Q: How can a small helical binder satisfy a site that mixes greasy side chains with charged and polar ones? The target is a GrpB family protein from Priestia, and the binder is a 71-residue minibinder.

Target sequence: MAKVQLVPYDAQWPEKFRVLKEQLEGKLAPMKVSIEHIGSTSVPNMMAKPIIDVIVGVEKEEELQYAIDPIRELGYTYVQQYETILPNRRYFVRFKEEGLPDIIRDGDHDFSQDADFHHEAHLHVVVKGSNLWERHLQFRDILRSSEDSLEAYASVKRKLALREWESTNEYAKAKTSVIQGILSR

Starting binder: EEEEKFSRLLKSGDGEEFSEELFEFFSGFSPPEFVKVAKKMLRFVEKNGGDISDFYEYVEEIYFEYFLSKR

In silico complex, binder last:
């Protein structure tokens, strides 16, 4: 049985994001990119899994492909399997562990799901202004600006994190109705 | 089973509408399971002459909510 590993909001999360952003900007230059902190770690006072979610907005669709090798060189693992069904996003994981492969090809065993490997950050590379870009920022901004939405999401996470779950997927299922309620506000 | 459910929902609505049923269905999958099922649905849509653009719009919205459910 897996326990959900939520921690209290860590005031160092914005600084961790800033460091990642600077590294990405430097490596991707001269490509013009917009880089934003998303996910629960981007919301002050929100307990979360301590994983920094980063969204990287490129200017043009073809730049999605151009970003791959520079990001792999920074030590991220490129996770290909999503592209077949989400052709407008490239996805990467940064692990705490060193020496891991820098790619999980479509069809390979997805070792990013193995409990032995711990995630530090997730990168979502999309076209700036695309649907995923807008939706991630919209959700973040609602939680940052609405105390009611923040408390609704935070309280369900606290309540569910006290329970033991068969897997983290069951924890995610239990949150779905609250997320849908927030997004429809 | 899952492919039939997805196909039924596509046939009953346009590509811009979402069903809470679809979100709940996907929210229980691990990421590799999500991808595996979504790939089967893509092949089903292709084989049956379905609208691939509608498929991607549906999957993108489902994925976004799925992503939030994992955080």
């Amino acid at each position: 049985m897996a326990k959900v590993q939520l921690v209290p909001y860590d005031a160092q999360w914005p600084e961790k994001f800033r460091v990642l952003k600077e590294q990405l900007e430097g490596k991707l230059a001269p490509m013009k990119v917009s880089i934003e902190h998303i996910g629960s770690t981007s919301v002050p006072n929100m307990m979360a899994k301590p994983i920094i979610d980063v969204i990287v907005g490129v200017e043009k669709e073809e730049e999605l492909q151009y970003a791959i090798d520079p990001i792999r060189e920074l030590g991220y693992t490129y996770v290909q399997q999503y592209e077949t069904i989400l052709p407008n996003r490239r996805y990467f994981v940064r692990f705490k562990e060193e020496g891991l492969p820098d790619i999980i090809r479509d069809g390979d065993h997805d070792f990013s799901q193995d409990a032995d490997f711990h995630h530090e950050a997730h990168l979502h590379v999309v076209v700036k202004g695309s649907n995923l870009w807008e939706r991630h920022l919209q959700f973040r901004d609602i939680l940052r600006s609405s105390e009611d939405s923040l408390e609704a999401y935070a309280s369900v996470k606290r309540k569910l994190a006290l329970r033991e779950w068969e897997s983290t997927n069951e924890y995610a299922k239990a949150k779905t109705s609250v997320i849908q309620g927030i997004l429809s506000r | 089973e899952e492919e039939e459910k997805f196909s039924r929902l596509l046939k009953s609505g346009d590509g811009e509408e979402f069903s809470e049923e679809l979100f709940e269905f996907f929210s229980g999958f691990s990421p590799p399971e999500f991808v595996k099922v979504a790939k089967k649905m893509l092949r089903f849509v292709e084989k049956n002459g379905g609208d691939i653009s509608d498929f991607y719009e549906y999957v993108e919205e489902i994925y976004f909510e799925y992503f939030l459910s994992k955080r």

A: It has to cover the nonpolar surface closely while supplying partners for any polar groups it shields from water. All structures and binding outcomes here are computational estimates, and none has been measured. Each step mutates the incumbent, the best binder so far.

Q: What comes of E to K at position 24 with G to V at position 28?

A: Both lie in binder helix 2, where E24 has no steady partner and G28 grazes target N169 and K173. Computed binding goes down, so the starting design stays. The variant has no reliably modelled pose, leaving the cause unclear.

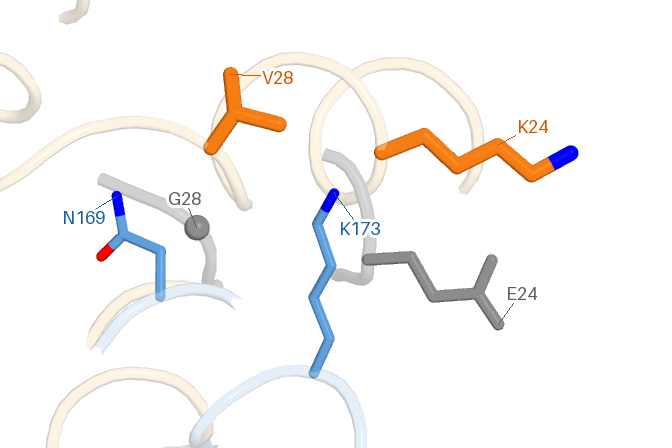
E to K at position 24 and G to V at position 28, with old side chains gray, new ones orange, and target N169 and K173 blue. In every panel, a dashed line is a polar contact in that particular model; only those that persist from model to model count as bonds in the text.

Q: And E to D at position 60 with L to F at position 68?

A: In binder helix 4, E60 rests against target L86 and L132 and hydrogen bonds to N131. L68 meets target F139 and I179, with a backbone hydrogen bond to Y153. The pair scores far below the incumbent, with no dependable pose. Aspartate may reach too short, or phenylalanine may crowd its neighbors.

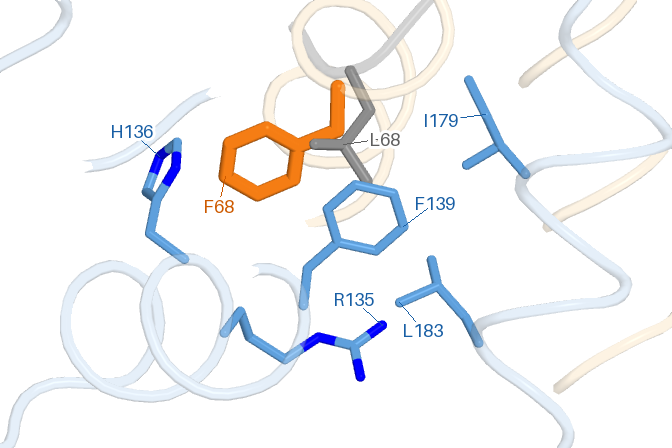
L to F at position 68, overlaid on the earlier pose near target F139 and I179.

Q: What about G to V at position 28, P to S at position 31 and S to N at position 69?

A: Besides G28's light contacts, P31 in helix 3 touches target Y82 and Q113, and S69 in helix 4 touches target A172. The predicted effect is strongly negative, and the new contacts are uncertain. Losing proline's rigidity might loosen helix 3.

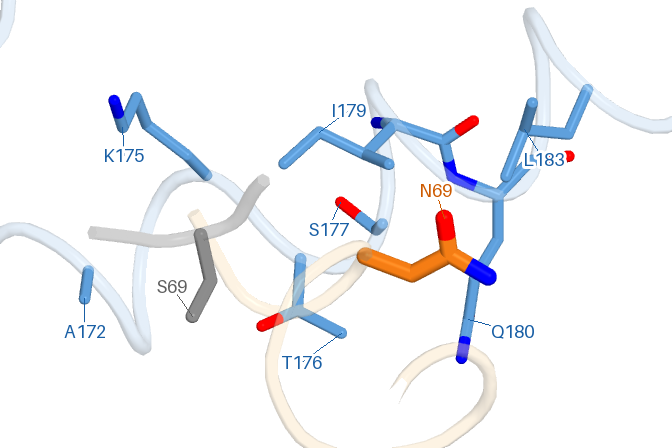
S to N at position 69, overlaid on the earlier pose near target A172, K175 and T176.

Q: How do E to R at position 20, F to L at position 64 and E to H at position 65 fare?

A: E20 in helix 2 brushes target Q180, to which E65 in helix 4 hydrogen bonds. F64 sits among target L132, R135, H136 and L183. This is a much poorer predicted binder. Without a trustworthy pose, no single mutation can be blamed.

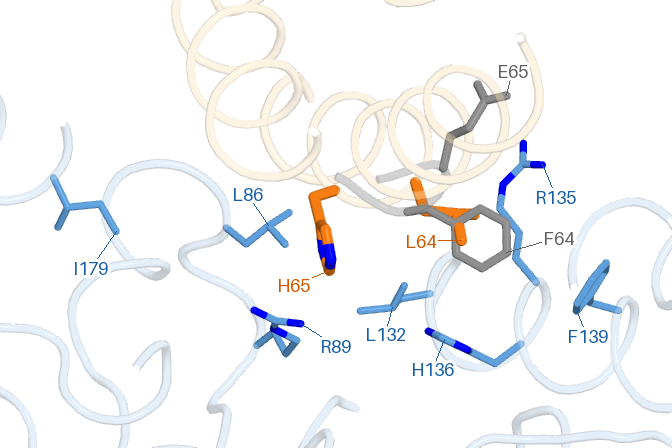
F to L at position 64 and E to H at position 65, near target L132, R135 and H136.

Q: Suppose the step is E to D at position 20, V to A at position 59 and F to M at position 64?

A: E20 and F64 have those same contacts, and V59 in helix 4 leans on target I85. Computed binding falls sharply, and placement is uncertain. Alanine may leave I85 less well covered, though the other mutations could contribute.

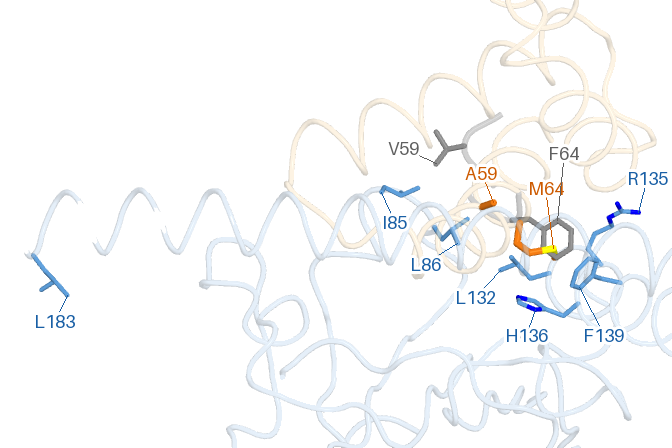
F to M at position 64 and V to A at position 59, near target I85, L132 and H136.

Q: And S to N at position 27, S to E at position 30 and F to L at position 64?

A: S27 in helix 2 contacts target K173, loop residue S30 skims target N169, and F64 occupies the patch around target H136. The variant scores far below the starting design, still the incumbent. No credible pose emerges to explain why.

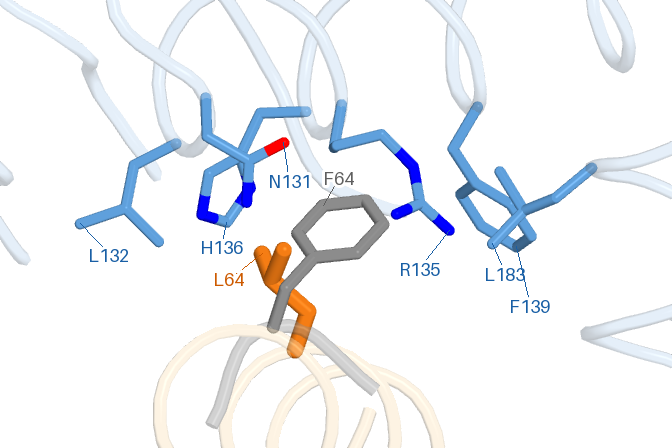
F to L at position 64, near target R135, H136 and L183.

Q: What happens with F to I at position 23, E to Y at position 57 and E to F at position 65?

A: F23 in helix 2 only just reaches target T176 and Q180, E57 in helix 4 has no steady partner, and E65 hydrogen bonds to target Q180. Computed binding goes up, making this the incumbent. I23 settles against target T176, Y57 grazes target N131, and F65 covers target I179, Q180 and L183. Binder V59 also gains target L86. A ring plausibly suits the largely nonpolar patch facing position 65 better than a carboxylate does, but the three mutations share the credit.

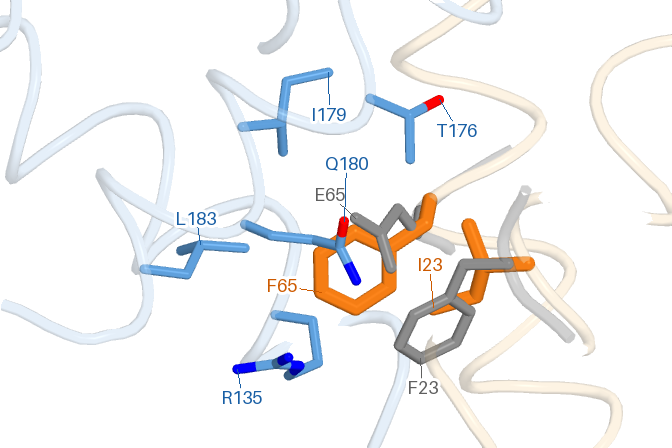
E to F at position 65 and F to I at position 23, near target T176, I179, Q180 and L183.

Q: What about F to Q at position 64 with F to W at position 65?

A: F64 now touches target R135, H136 and L183, beside F65 on its patch. The predicted effect is large and negative, with no reliable pose. Glutamine may be too polar to bury here, or tryptophan too wide.

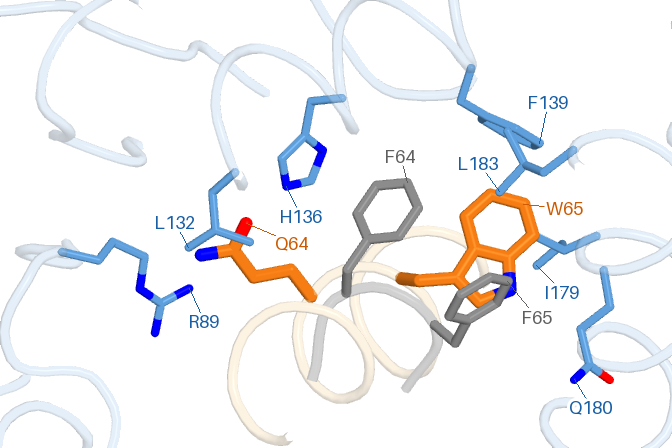
F to Q at position 64 and F to W at position 65, overlaid on the earlier pose near target H136, I179 and L183.

Q: And Y to E at position 56 with E to D at position 60?

A: Y56 in helix 4 covers target I85 and P87, while E60 reaches target L86, L132 and N131. Computed binding drops steeply, leaving the contacts unresolved. A charge facing nonpolar residues is probably costly, and aspartate at 60 again accompanies a loss.

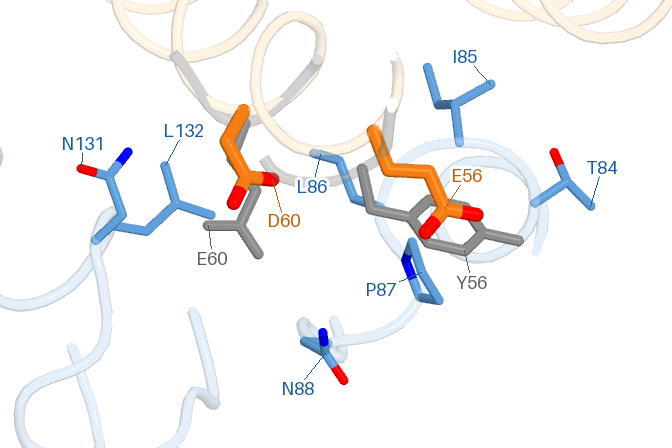
Y to E at position 56 and E to D at position 60, near target I85, P87 and N131.

Q: How about A to H at position 38 with F to W at position 67?

A: A38 in helix 3 abuts target I85, and F67 in helix 4 lies against target D53, H124 and H136. The result is a far poorer predicted binder that cannot be placed with confidence. Both mutations add bulk, so crowding is plausible.

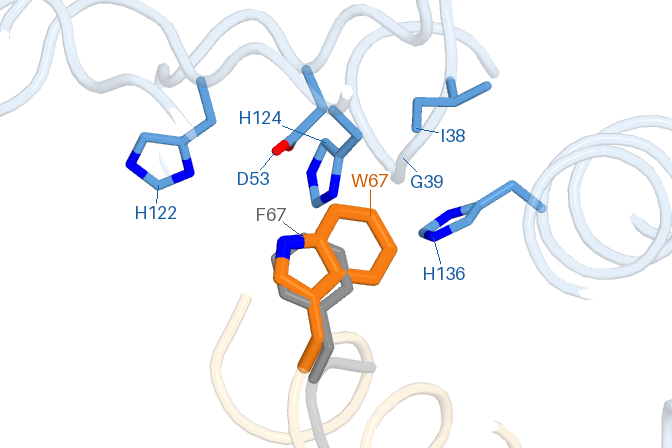
F to W at position 67, near target D53, H124 and H136.

Q: What follows from F to H at position 29 and K to I at position 39?

A: Loop residue F29 brushes target N169. K39 in helix 3 touches target T84 and forms a salt bridge with D106. The pair scores far below the incumbent, without a dependable pose. Isoleucine cannot make that salt bridge, which may explain part of the loss.

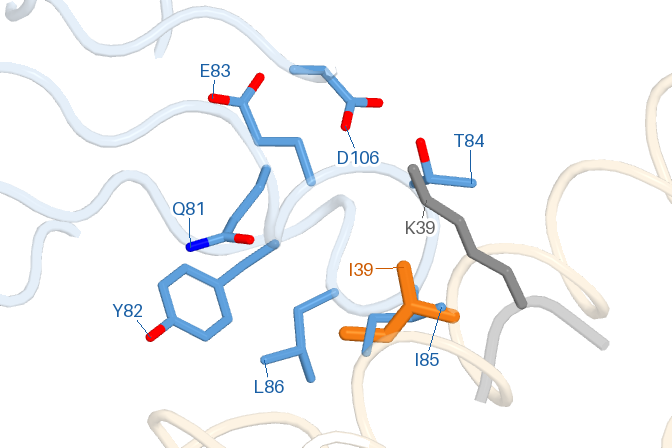
K to I at position 39, overlaid on the earlier pose near target T84 and D106.

Q: And G to V at position 28, F to L at position 64 and S to N at position 69?

A: In the incumbent, G28 makes a backbone hydrogen bond to target N169, F64 touches target R135, H136 and L183, and S69 meets target A172. The predicted effect is positive, and all three are carried forward.

V28 rests on target N169, and L64 keeps target R135 and H136. N69 hydrogen bonds to target T176 and, through its backbone, to K175. Binder F67 gains target G39, L68 regains its backbone bond to target Y153, and R71 moves a backbone bond from target K175 to K157. The added hydrogen bonds may help. Each mutation also appears in earlier losing steps, so its value seems to depend on the surrounding sequence.

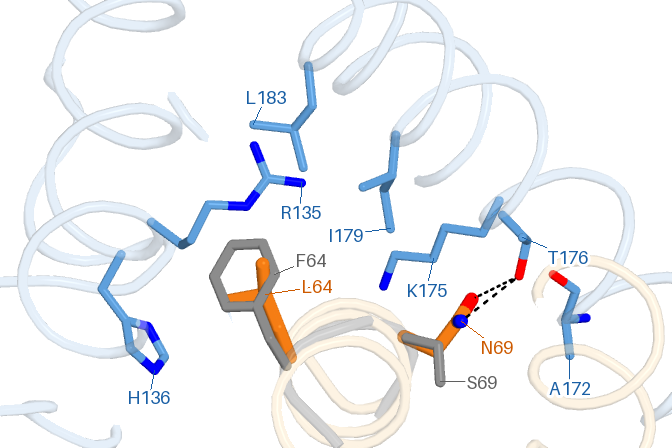
F to L at position 64 and S to N at position 69, near target R135, H136, K175 and T176.

Q: What about S to F at position 19 with V to I at position 35?

A: S19 in helix 2 has no steady target contact, and V35 in helix 3 touches target Q81 and Y82. This is a better predicted binder and becomes the incumbent. I35 keeps the same partners, while F19 still has none. Binder S27 and N69 gain contact with target A172, N69 also hydrogen bonding to its backbone, but P32 loses target D110 and V59 loses target L86. Isoleucine may fill its space better, though the contacts do not settle the cause.

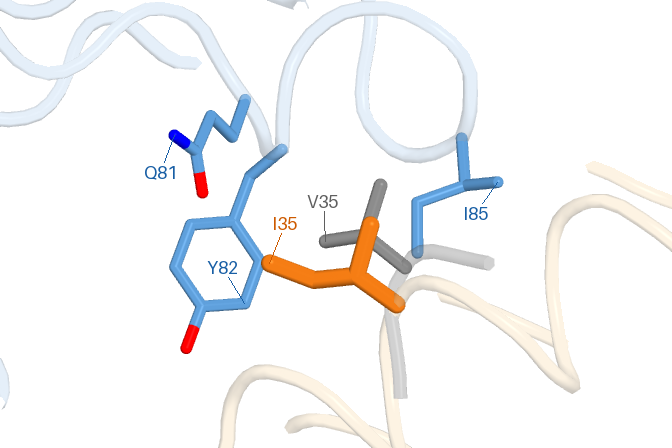
V to I at position 35, near target Q81, Y82 and I85.

Q: How do P to S at position 31, A to S at position 38 and Y to Q at position 56 fare?

A: P31 touches target Q113, A38 meets target I85, and Y56 spans target I85 and P87. Computed binding goes down a long way. S31 merely grazes target Y82 and Q113, S38 retains target I85, and Q56 keeps only target P87. Thinner, more polar cover over I85 is a likely contributor.

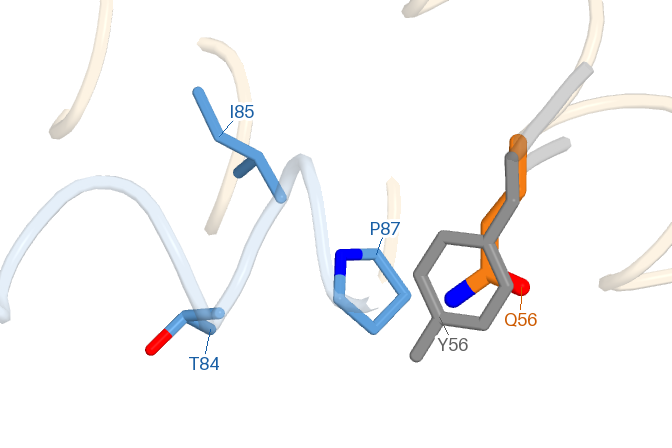
Y to Q at position 56, near target T84, I85 and P87.

Q: And I to M at position 35, Y to W at position 56 and F to W at position 67?

A: I35 contacts target Q81 and Y82, Y56 covers target I85 and P87, and F67 fits among target G39, D53, H124 and H136. The variant scores far below the incumbent and lacks a trustworthy pose. The larger rings may not fit.

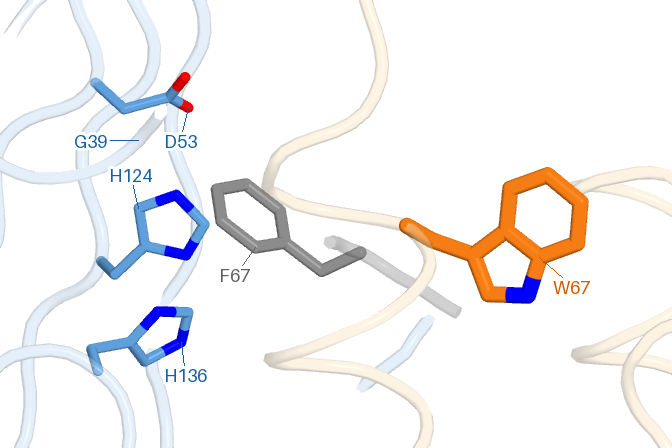
F to W at position 67, overlaid on the earlier pose near target G39, D53, H124 and H136.

Q: What comes of E to V at position 24, L to V at position 64 and F to L at position 65?

A: E24 now lies against target K173, L64 against target R135 and H136, and F65 against target I179, Q180 and L183. The predicted effect is strongly negative, with placement uncertain. Smaller side chains at 64 and 65 could leave gaps, and valine favors helices less than leucine does.

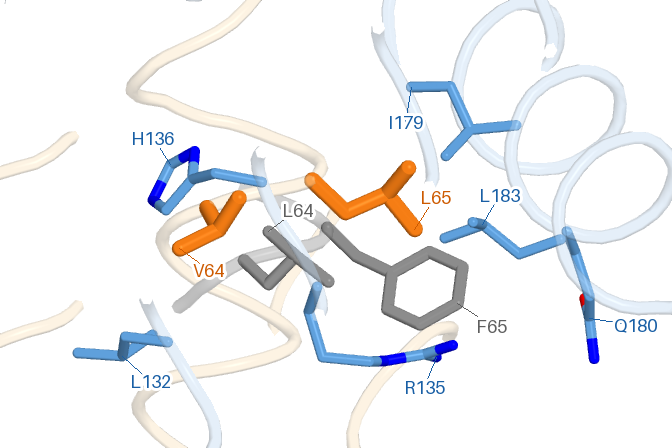
L to V at position 64 and F to L at position 65, overlaid on the earlier pose near target R135, H136 and I179.

Q: And E to K at position 24 with F to Y at position 67?

A: E24 touches target K173, and F67 sits among target G39, D53, H124 and H136. This is a much poorer predicted binder, with no reliable pose. Lysine may be repelled by target K173, or tyrosine's hydroxyl may lack room.

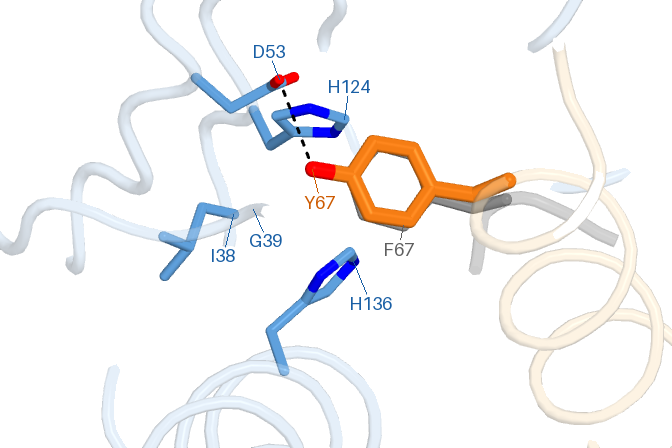
F to Y at position 67, near target G39, D53 and H124.

Q: Which design is best overall?

A: The incumbent that combines I23, Y57 and F65, then V28, L64 and N69, then F19 and I35. It scores far above the start, and its interface is confidently predicted.

Its sequence: EEEEKFSRLLKSGDGEEFFEELIEFFSVFSPPEFIKVAKKMLRFVEKNGGDISDFYYYVEEIYLFYFLNKR

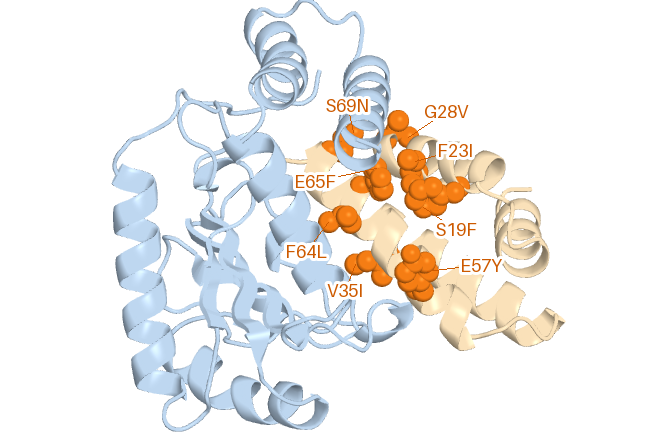
The whole final complex, with the target pale blue, the binder pale orange, and side chains that differ from the start as orange spheres.

Q: What does this target want from a binder?

A: The predictions favor an interface built on binder helix 4. Its nonpolar side chains are leucine or phenylalanine at 64, depending on context, phenylalanine at 65 over target I179 and L183, phenylalanine at 67 by target H124 and H136, and leucine at 68 against target F139. Binder F34, A38, Y56 and V59 cover target I85, while I35 and Y63 meet target Y82.

Polar partners complete the modelled interface. Binder E60 hydrogen bonds to target N131 and binder N69 to target T176, while binder K39, E61 and R71 form salt bridges with target D106, R135 and D53, respectively.

The predictions disfavor designs with larger rings at 67, aspartate at 60, serine at 31, lysine at 24, or the tested replacements for Y56, F65 and K39. Since every step changes several residues, these preferences are firmer for the combinations than for any single mutation.